User: What surface does the binder cover on this target, a DUF3828 domain-containing protein from Hymenobacter?
Target sequence, possibly a single domain: MKAKILRFLLLIGCLSTSPYYGVQAQNTSTDRQAIAMLKEFYVAYITASSEPPTTDALKKLAALPKKYCTAGLLRKINAQYQQGHLDADPFTQSQDVDLSWRNTLVVRRDVRGANFYSVTLGDDISRFKVVIQLTVLKQSNSFRISSIRSFKYKNF
Starting minibinder, 77 residues: MRERFSRRKRKTLYRLLKRYIQFFSWSDDEDEYDEKADYRKKIREAIDSDDDEDAVEFARELFEEFSDELEKKRRRR

Co-folded model of the target and the binder:
Amino acid sequence: MKAKILRFLLLIGCLSTSPYYGVQAQNTSTDRQAIAMLKEFYVAYITASSEPPTTDALKKLAALPKKYCTAGLLRKINAQYQQGHLDADPFTQSQDVDLSWRNTLVVRRDVRGANFYSVTLGDDISRFKVVIQLTVLKQSNSFRISSIRSFKYKNF
Amino acid sequence: MRERFSRRKRKTLYRLLKRYIQFFSWSDDEDEYDEKADYRKKIREAIDSDDDEDAVEFARELFEEFSDELEKKRRRR
Repeated sequence: MKAKILRFLLLIGCLSTSPYYGVQAQNTSTDRQAIAMLKEFYVAYITASSEPPTTDALKKLAALPKKYCTAGLLRKINAQYQQGHLDADPFTQSQDVDLSWRNTLVVRRDVRGANFYSVTLGDDISRFKVVIQLTVLKQSNSFRISSIRSFKYKNF
Repeated sequence: MRERFSRRKRKTLYRLLKRYIQFFSWSDDEDEYDEKADYRKKIREAIDSDDDEDAVEFARELFEEFSDELEKKRRRR
């Protein structure tokens, strides 16, 4: 399979036609599933964050990370809040949210390594743009966010 | 000035509520009740100092519902 992801590997300056493409085809399938999960989570999370502060909205903001993240990640986030090390939502790296981020949401595989993904909120035109680096734990029939890299705060 | 002060208090209460519900939802163990008590105290102080009766009533209703969910969780353990 000659997937578009294989083009990024060729940007290293290698013009090889090796069987490397076959291996990337399997990774591309799991990458599509991880990307779909991340898009689903962020669309739902941004939507709930943009709603008036109703009981439903606040419950969604608690339930969505529980559904889409590993328990280990959530424990680390709780610990960071208890220590006073966080002053913004780690998933959006902001205190506020803009519903329009759903329209500009970009989720890509990060070329730095397997299981790494990036989520871009906002764009160059808006007053806000952030790239959030994540890892995804891939299990037999589930995909869960397992870590969030912060450039300003401690990784968790 | 009046509007900014009132808006800042309202945002503070809602962020504190969001954090509290997340903490409760993501905690699996009753041993964390002392940490939850600190959040409850902060929320109560923010409610008592807030003059937005709708926000205060909302916070009380949400806390009651979440306490019911916590009690169900304790029974299954």

Expert: It covers a stretch of helices and adjoining loops, from around target P53 through L58, L61 and Y81 to D89. Binder helix 1 makes most of the contacts, with help from helix 3. All structures and binding outcomes here are computed, with no measured affinities behind them.

User: In the first round, how do Y14K, R15Y and L62F compare with the starting design?

Expert: Predicted binding is far worse, with no reliable pose. Binder Y14 rests on target P53, L62 meets target T55, and R15 grazes target Q95. Lysine gives up an aromatic face suited to proline, which may matter. The starting design remains the running best.

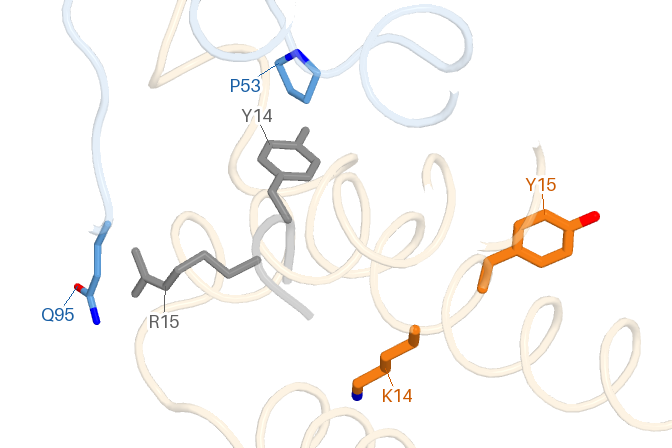
R15Y and Y14K are overlaid on the earlier pose near P53 and Q95, with old side chains gray, new ones orange and target residues blue. Here and below, any dashes link polar atoms that lie close in one sampled model; the description keeps to bonds found in a majority of the models.

User: True or false: K18R with Q22K changes binding very little.

Expert: False; predicted binding deteriorates sharply, and the placement becomes uncertain. Binder K18 lies against target L61 and forms a salt bridge with D89. Binder Q22 touches target A62 and hydrogen bonds to Y45 and the L61 backbone. Unlike glutamine, lysine cannot accept a hydrogen bond, a possible cost here.

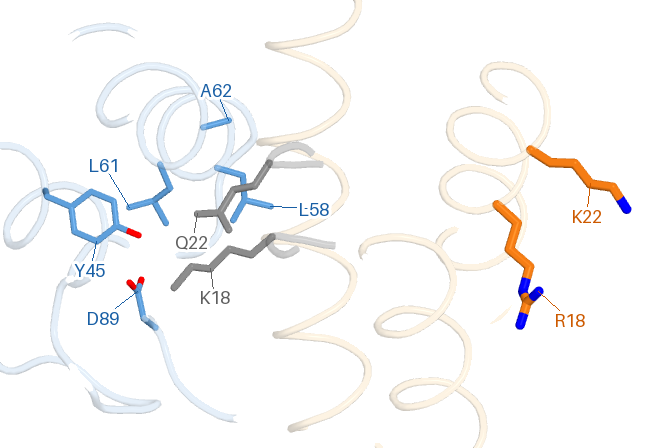
Q22K and K18R are overlaid on the earlier pose near target Y45, L61, A62 and D89.

User: Should I expect K18Q, R19H and E65R to boost binding?

Expert: No, expect a steep decline, with no dependable pose. Neutral glutamine cannot keep the salt bridge to target D89. The other edits alter binder residues lying against target Y81 and T55, so the blame cannot be assigned.

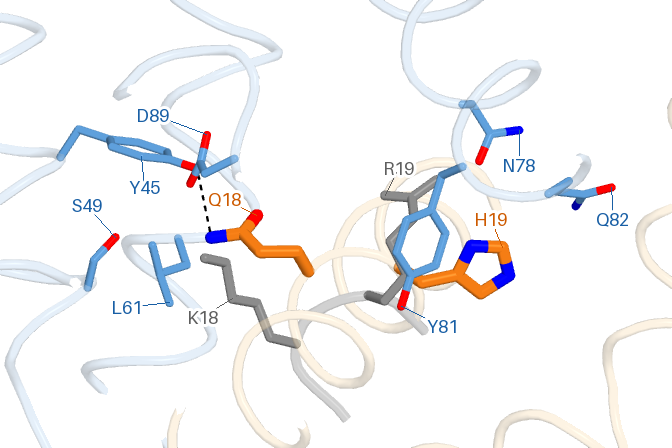
R19H and K18Q are shown with target L61, Y81 and D89.

User: Might I21M with F58Y bind more poorly?

Expert: Yes, much poorer binding is expected, and the binder finds no clear position. Its I21 sits against target L58 and its F58 against target P53. A more flexible chain or an added hydroxyl may fit these nonpolar contacts less well.

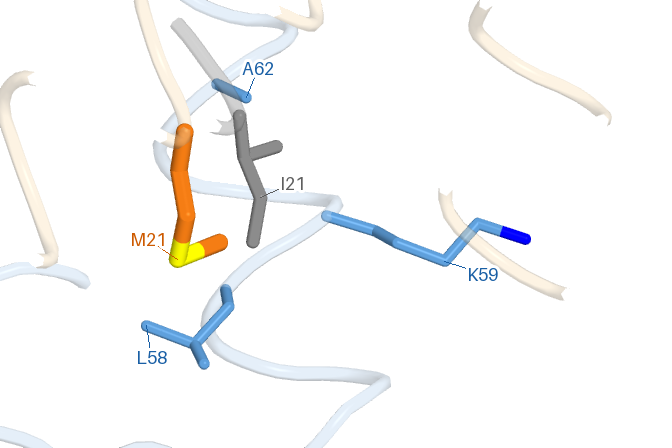
I21M is shown with target L58, K59 and A62.

User: What is the expected affinity change for W26D with E65L?

Expert: A large decrease, with no trustworthy pose. Binder W26 nestles among target P65, L74, I77 and N78 and hydrogen bonds to the A62 backbone. A small, charged aspartate probably suits that mostly greasy site badly, though E65L also changes a contact with target T55.

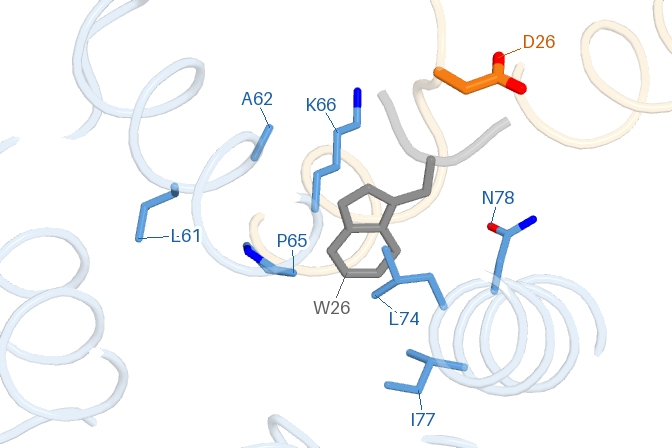
W26D is shown with target A62, P65, L74, I77 and N78.

User: How do I21L and Q22L compare with the running best?

Expert: They are predicted to bind far worse, without a settled pose. Leucine at binder position 22 cannot make glutamine's hydrogen bonds to target Y45 and L61, while at 21 it changes the shape presented to target L58. Either could contribute.

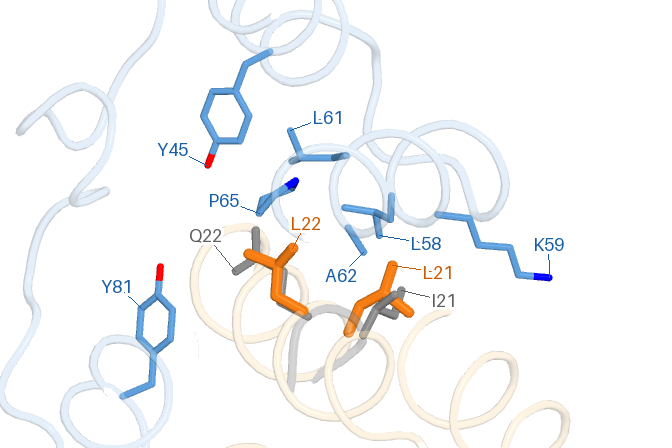
Q22L and I21L are shown with target Y45, L58, L61 and A62.

User: True or false: W26L with D28Q makes little difference.

Expert: False; modelled binding falls sharply and the pose is unresolved. Binder D28 only brushes target K66, making W26L the likelier cause. Leucine is hydrophobic but lacks tryptophan's broad ring and its NH donor for the target A62 backbone.

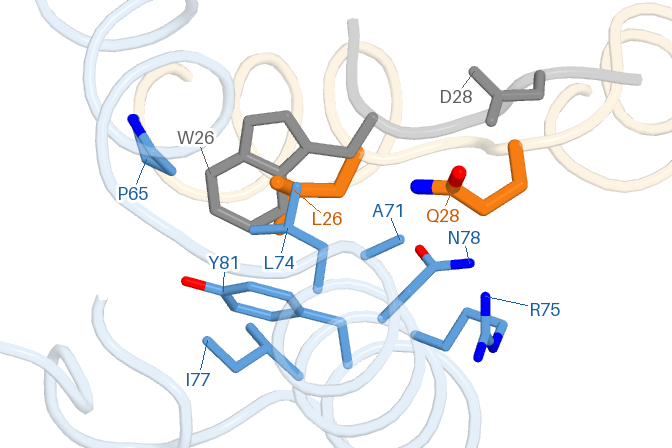
W26L and D28Q are shown with target P65, L74, R75, I77 and N78.

User: Should R19Q, S25I and L62P boost binding?

Expert: No, a large decline is predicted, with no credible placement. Binder R19 leans on target Y81, and S25 bonds to target K66 through its backbone, which isoleucine could in principle still do. Proline may distort binder helix 3 where L62 meets target T55.

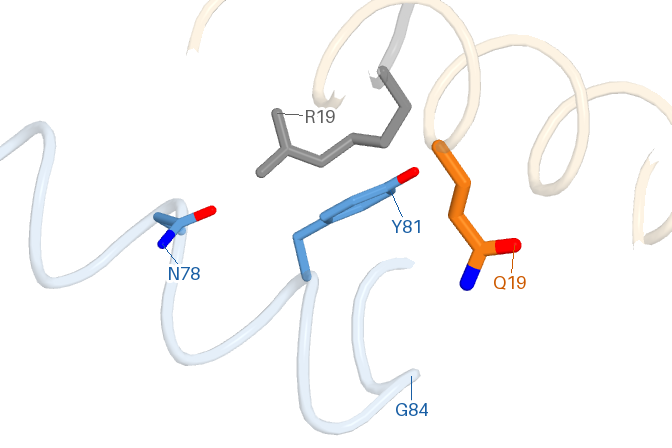
R19Q is shown with target N78, Y81 and G84.

User: Might T12R with S27L bind more poorly?

Expert: No; it is predicted to bind far better and becomes the running best. Binder position 12 has no lasting target contact before or after, and loop position 27 only skims target N78 either way. Elsewhere, binder Q22 gains a hydrogen bond to target Y81, while F23 gains packing on Y81 and a backbone hydrogen bond to N78. That suggests an indirect improvement in how helix 1 sits, with neither edit separately credited.

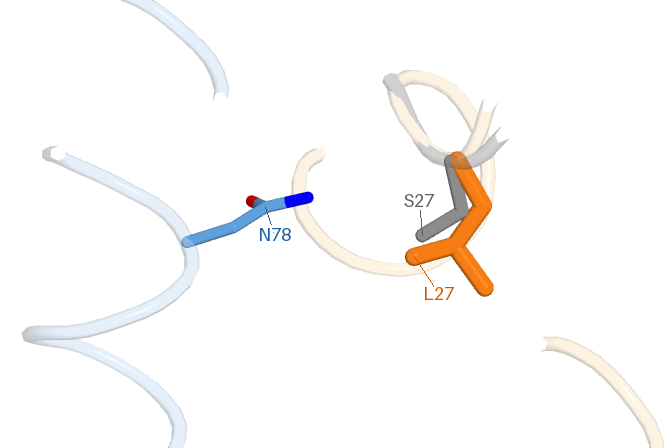
S27L is shown with target N78.

User: What affinity change is expected from adding K18R, R19N and V56I?

Expert: A large predicted decrease, with no reliable pose. Binder K18 pairs with target D89, and R19 now hydrogen bonds to the target D87 backbone as well as touching Y81. Both side chains change length, while V56 has no regular target contact. The cause is unclear.

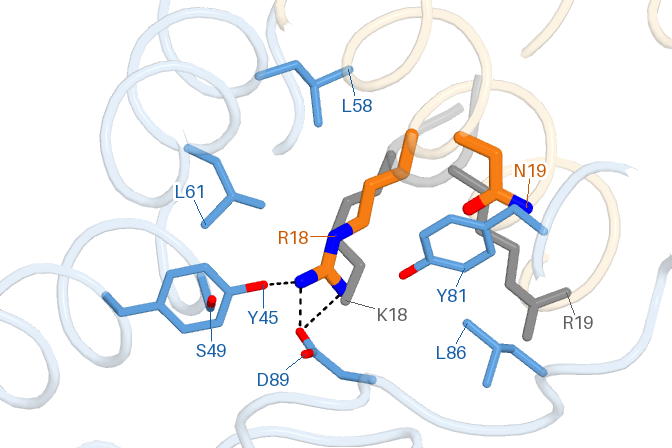
K18R and R19N are shown with target L61, Y81, L86 and D89.

User: How do R19N, D48Q and E61R compare with the running best?

Expert: They are predicted to bind better, and all are carried forward. Binder N19 still lies against target Y81 but loses the bond to D87. Binder positions 48 and 61 stay clear of the target. Binder F5 picks up target P53 and I21 picks up K59, while R15 leaves target Q95 and Q22 loses its bonds to Y45 and L61. This mixed exchange does not clearly explain the gain, but it suggests R19N alone does not account for the previous round's decline.

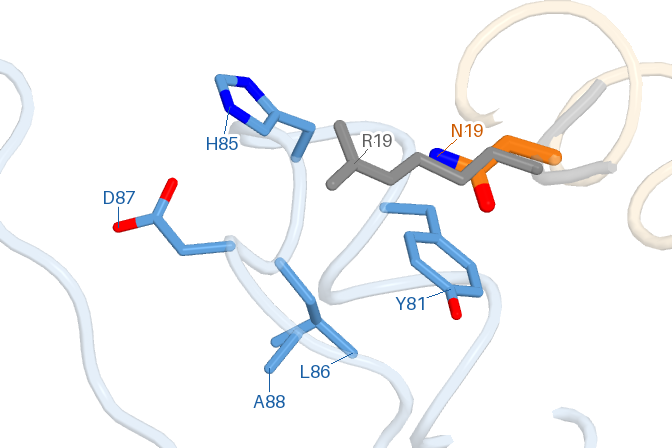
R19N is shown with target Y81, L86 and D87.

User: True or false: K11A with Q22K barely changes binding.

Expert: False; predicted binding deteriorates greatly, leaving the pose uncertain. Alanine removes binder K11's salt bridge with target D96. Lysine replaces binder Q22, which now both rests on and hydrogen bonds to target Y81. Either change could be costly.

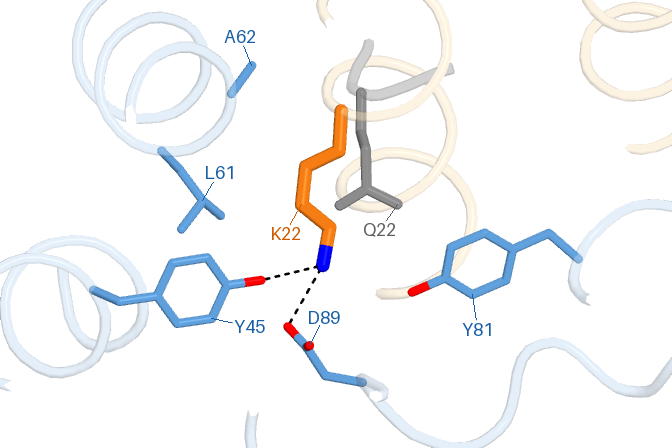
Q22K is shown with target Y45, L61, Y81 and D89.

User: Should I expect a boost from K18R with E71M?

Expert: No, expect a steep decline. Binder R18 keeps the contact with target L61 and the salt bridge with D89, and also reaches L58. Binder F58 gains packing on target P53, and position 71 stays off the interface. These contacts do not explain the loss.

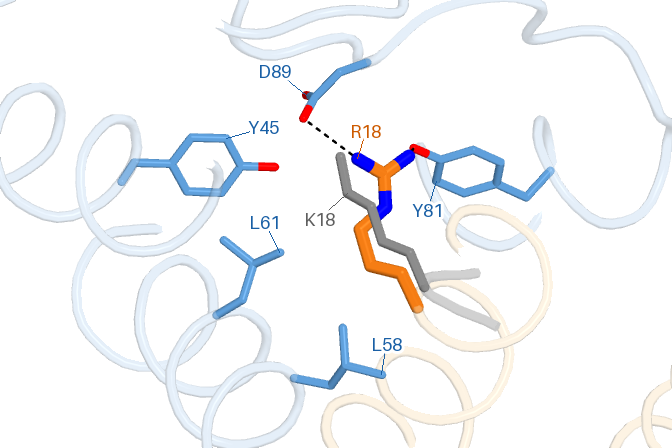
K18R is shown with target L58, L61 and D89.

User: Might K18R, I21V and A37V bind more poorly?

Expert: Yes, far poorer binding is expected. Binder R18 and F58 make the same contacts as in the previous round, and position 37 makes no steady ones. The smaller V21 keeps target L58 but loses K59. Binder F23's backbone bond to target N78 and D28's salt bridge with R75 also disappear, suggesting a looser fit around the end of helix 1.

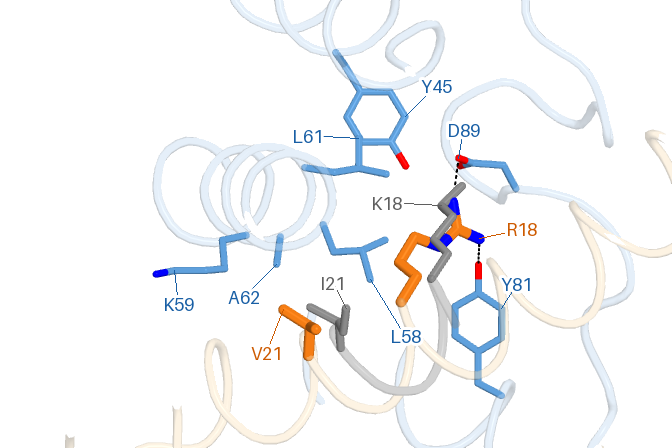
K18R and I21V are shown with target L58, K59, L61 and D89.

User: What is the expected affinity change for I21L with F23Y?

Expert: A large decrease, with no convincing pose. Binder I21 fits against target L58 and K59, and F23 against N78 and Q82. Shifting a branch or adding a hydroxyl looks conservative, but these sites may depend on exact shape.

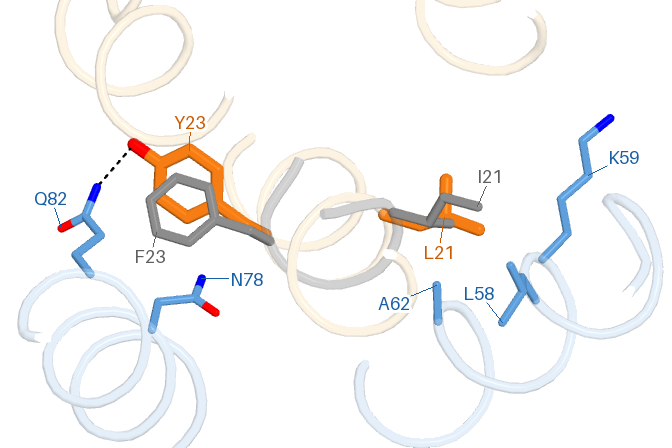
F23Y and I21L are shown with target L58, K59, N78 and Q82.

User: How do Q22K and F58E compare with the running best?

Expert: Predicted binding is far worse, and the placement is unclear. Lysine again displaces the glutamine that bonds to target Y81. Binder F58 has only a faint contact with target P53, but a charge there might disturb the binder's own packing.

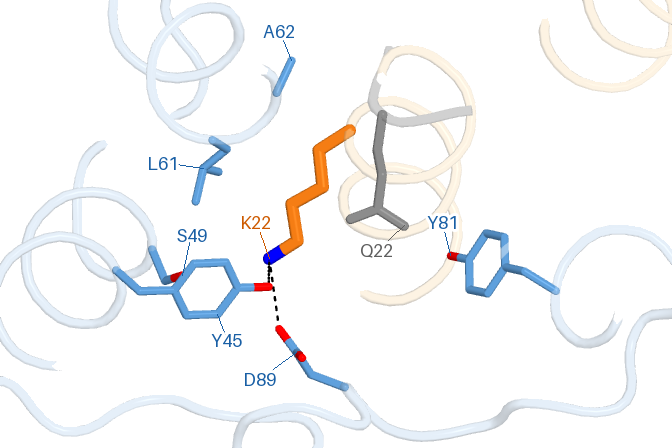
Q22K is shown with target Y45, L61, Y81 and D89.

User: True or false: Y39Q with F66S changes binding very little.

Expert: False; computed binding drops steeply, with no dependable pose. Binder Y39, in helix 2, rests on target Q82, and F66, in helix 3, covers target T55 and K59. Smaller polar side chains probably cannot replace that aromatic packing.

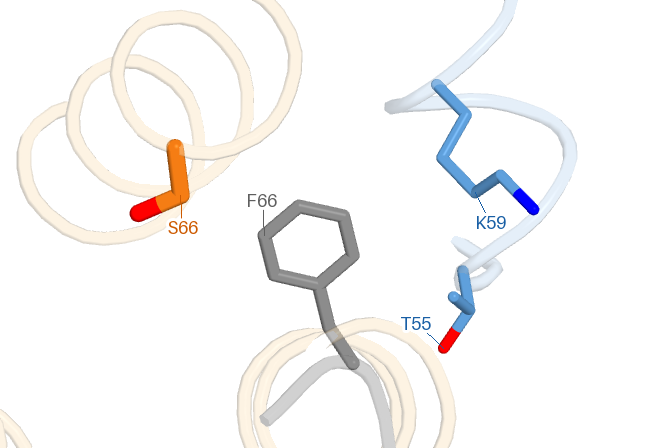
F66S is overlaid on the earlier pose near target T55 and K59.

User: Should D34Q, K42E and S67F boost binding?

Expert: No, a large decline is predicted, without a clear pose. None of these binder positions consistently touches the target, so contacts offer no explanation. An effect on the binder's fold or charge is possible.

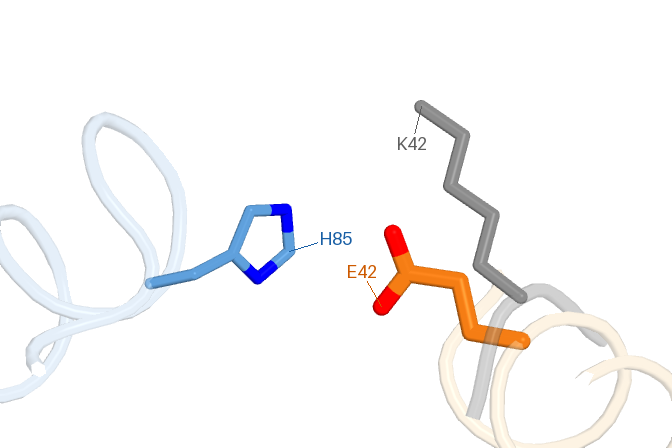
K42E is shown with target H85.

User: Which design is best overall?

Expert: The one carrying T12R, S27L, R19N, D48Q and E61R. It is predicted to bind far better than the start, with a confidently modelled interface.
Final sequence: MRERFSRRKRKRLYRLLKNYIQFFSWLDDEDEYDEKADYRKKIREAIQSDDDEDAVEFARRLFEEFSDELEKKRRRR

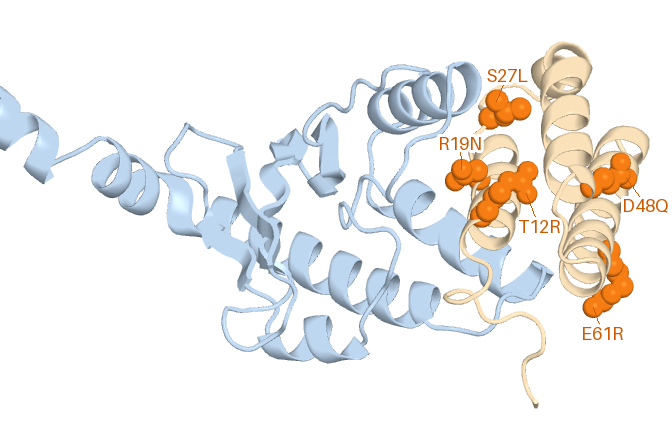
The final complex shows the target in pale blue, the binder in pale orange and side chains that differ from the start as orange spheres.

User: What does this target want from a binder?

Expert: The predictions favor keeping the face of binder helix 1: tryptophan at 26 for the hydrophobic site around target P65, L74 and I77, isoleucine at 21 against L58 and K59, and phenylalanine at 23 against N78 and Q82. They favor neutral, hydrogen-bonding glutamine at 22 beside target Y81, with asparagine accepted at 19, and lysines at 11 and 18 opposite target D96 and D89. Binder aromatics Y14, Y39 and F66 add packing on target P53, Q82 and T55, while binder D28 and E69 pair with target R75 and K59.

They argue against shrinking those aromatics, reshaping binder I21, or placing lysine or leucine at 22 or arginine at 18, even though arginine can keep the salt bridge. Every round combines edits, so these preferences are inferences. The predicted gains come from combinations that mostly change the binder's periphery and leave these central side chains in place.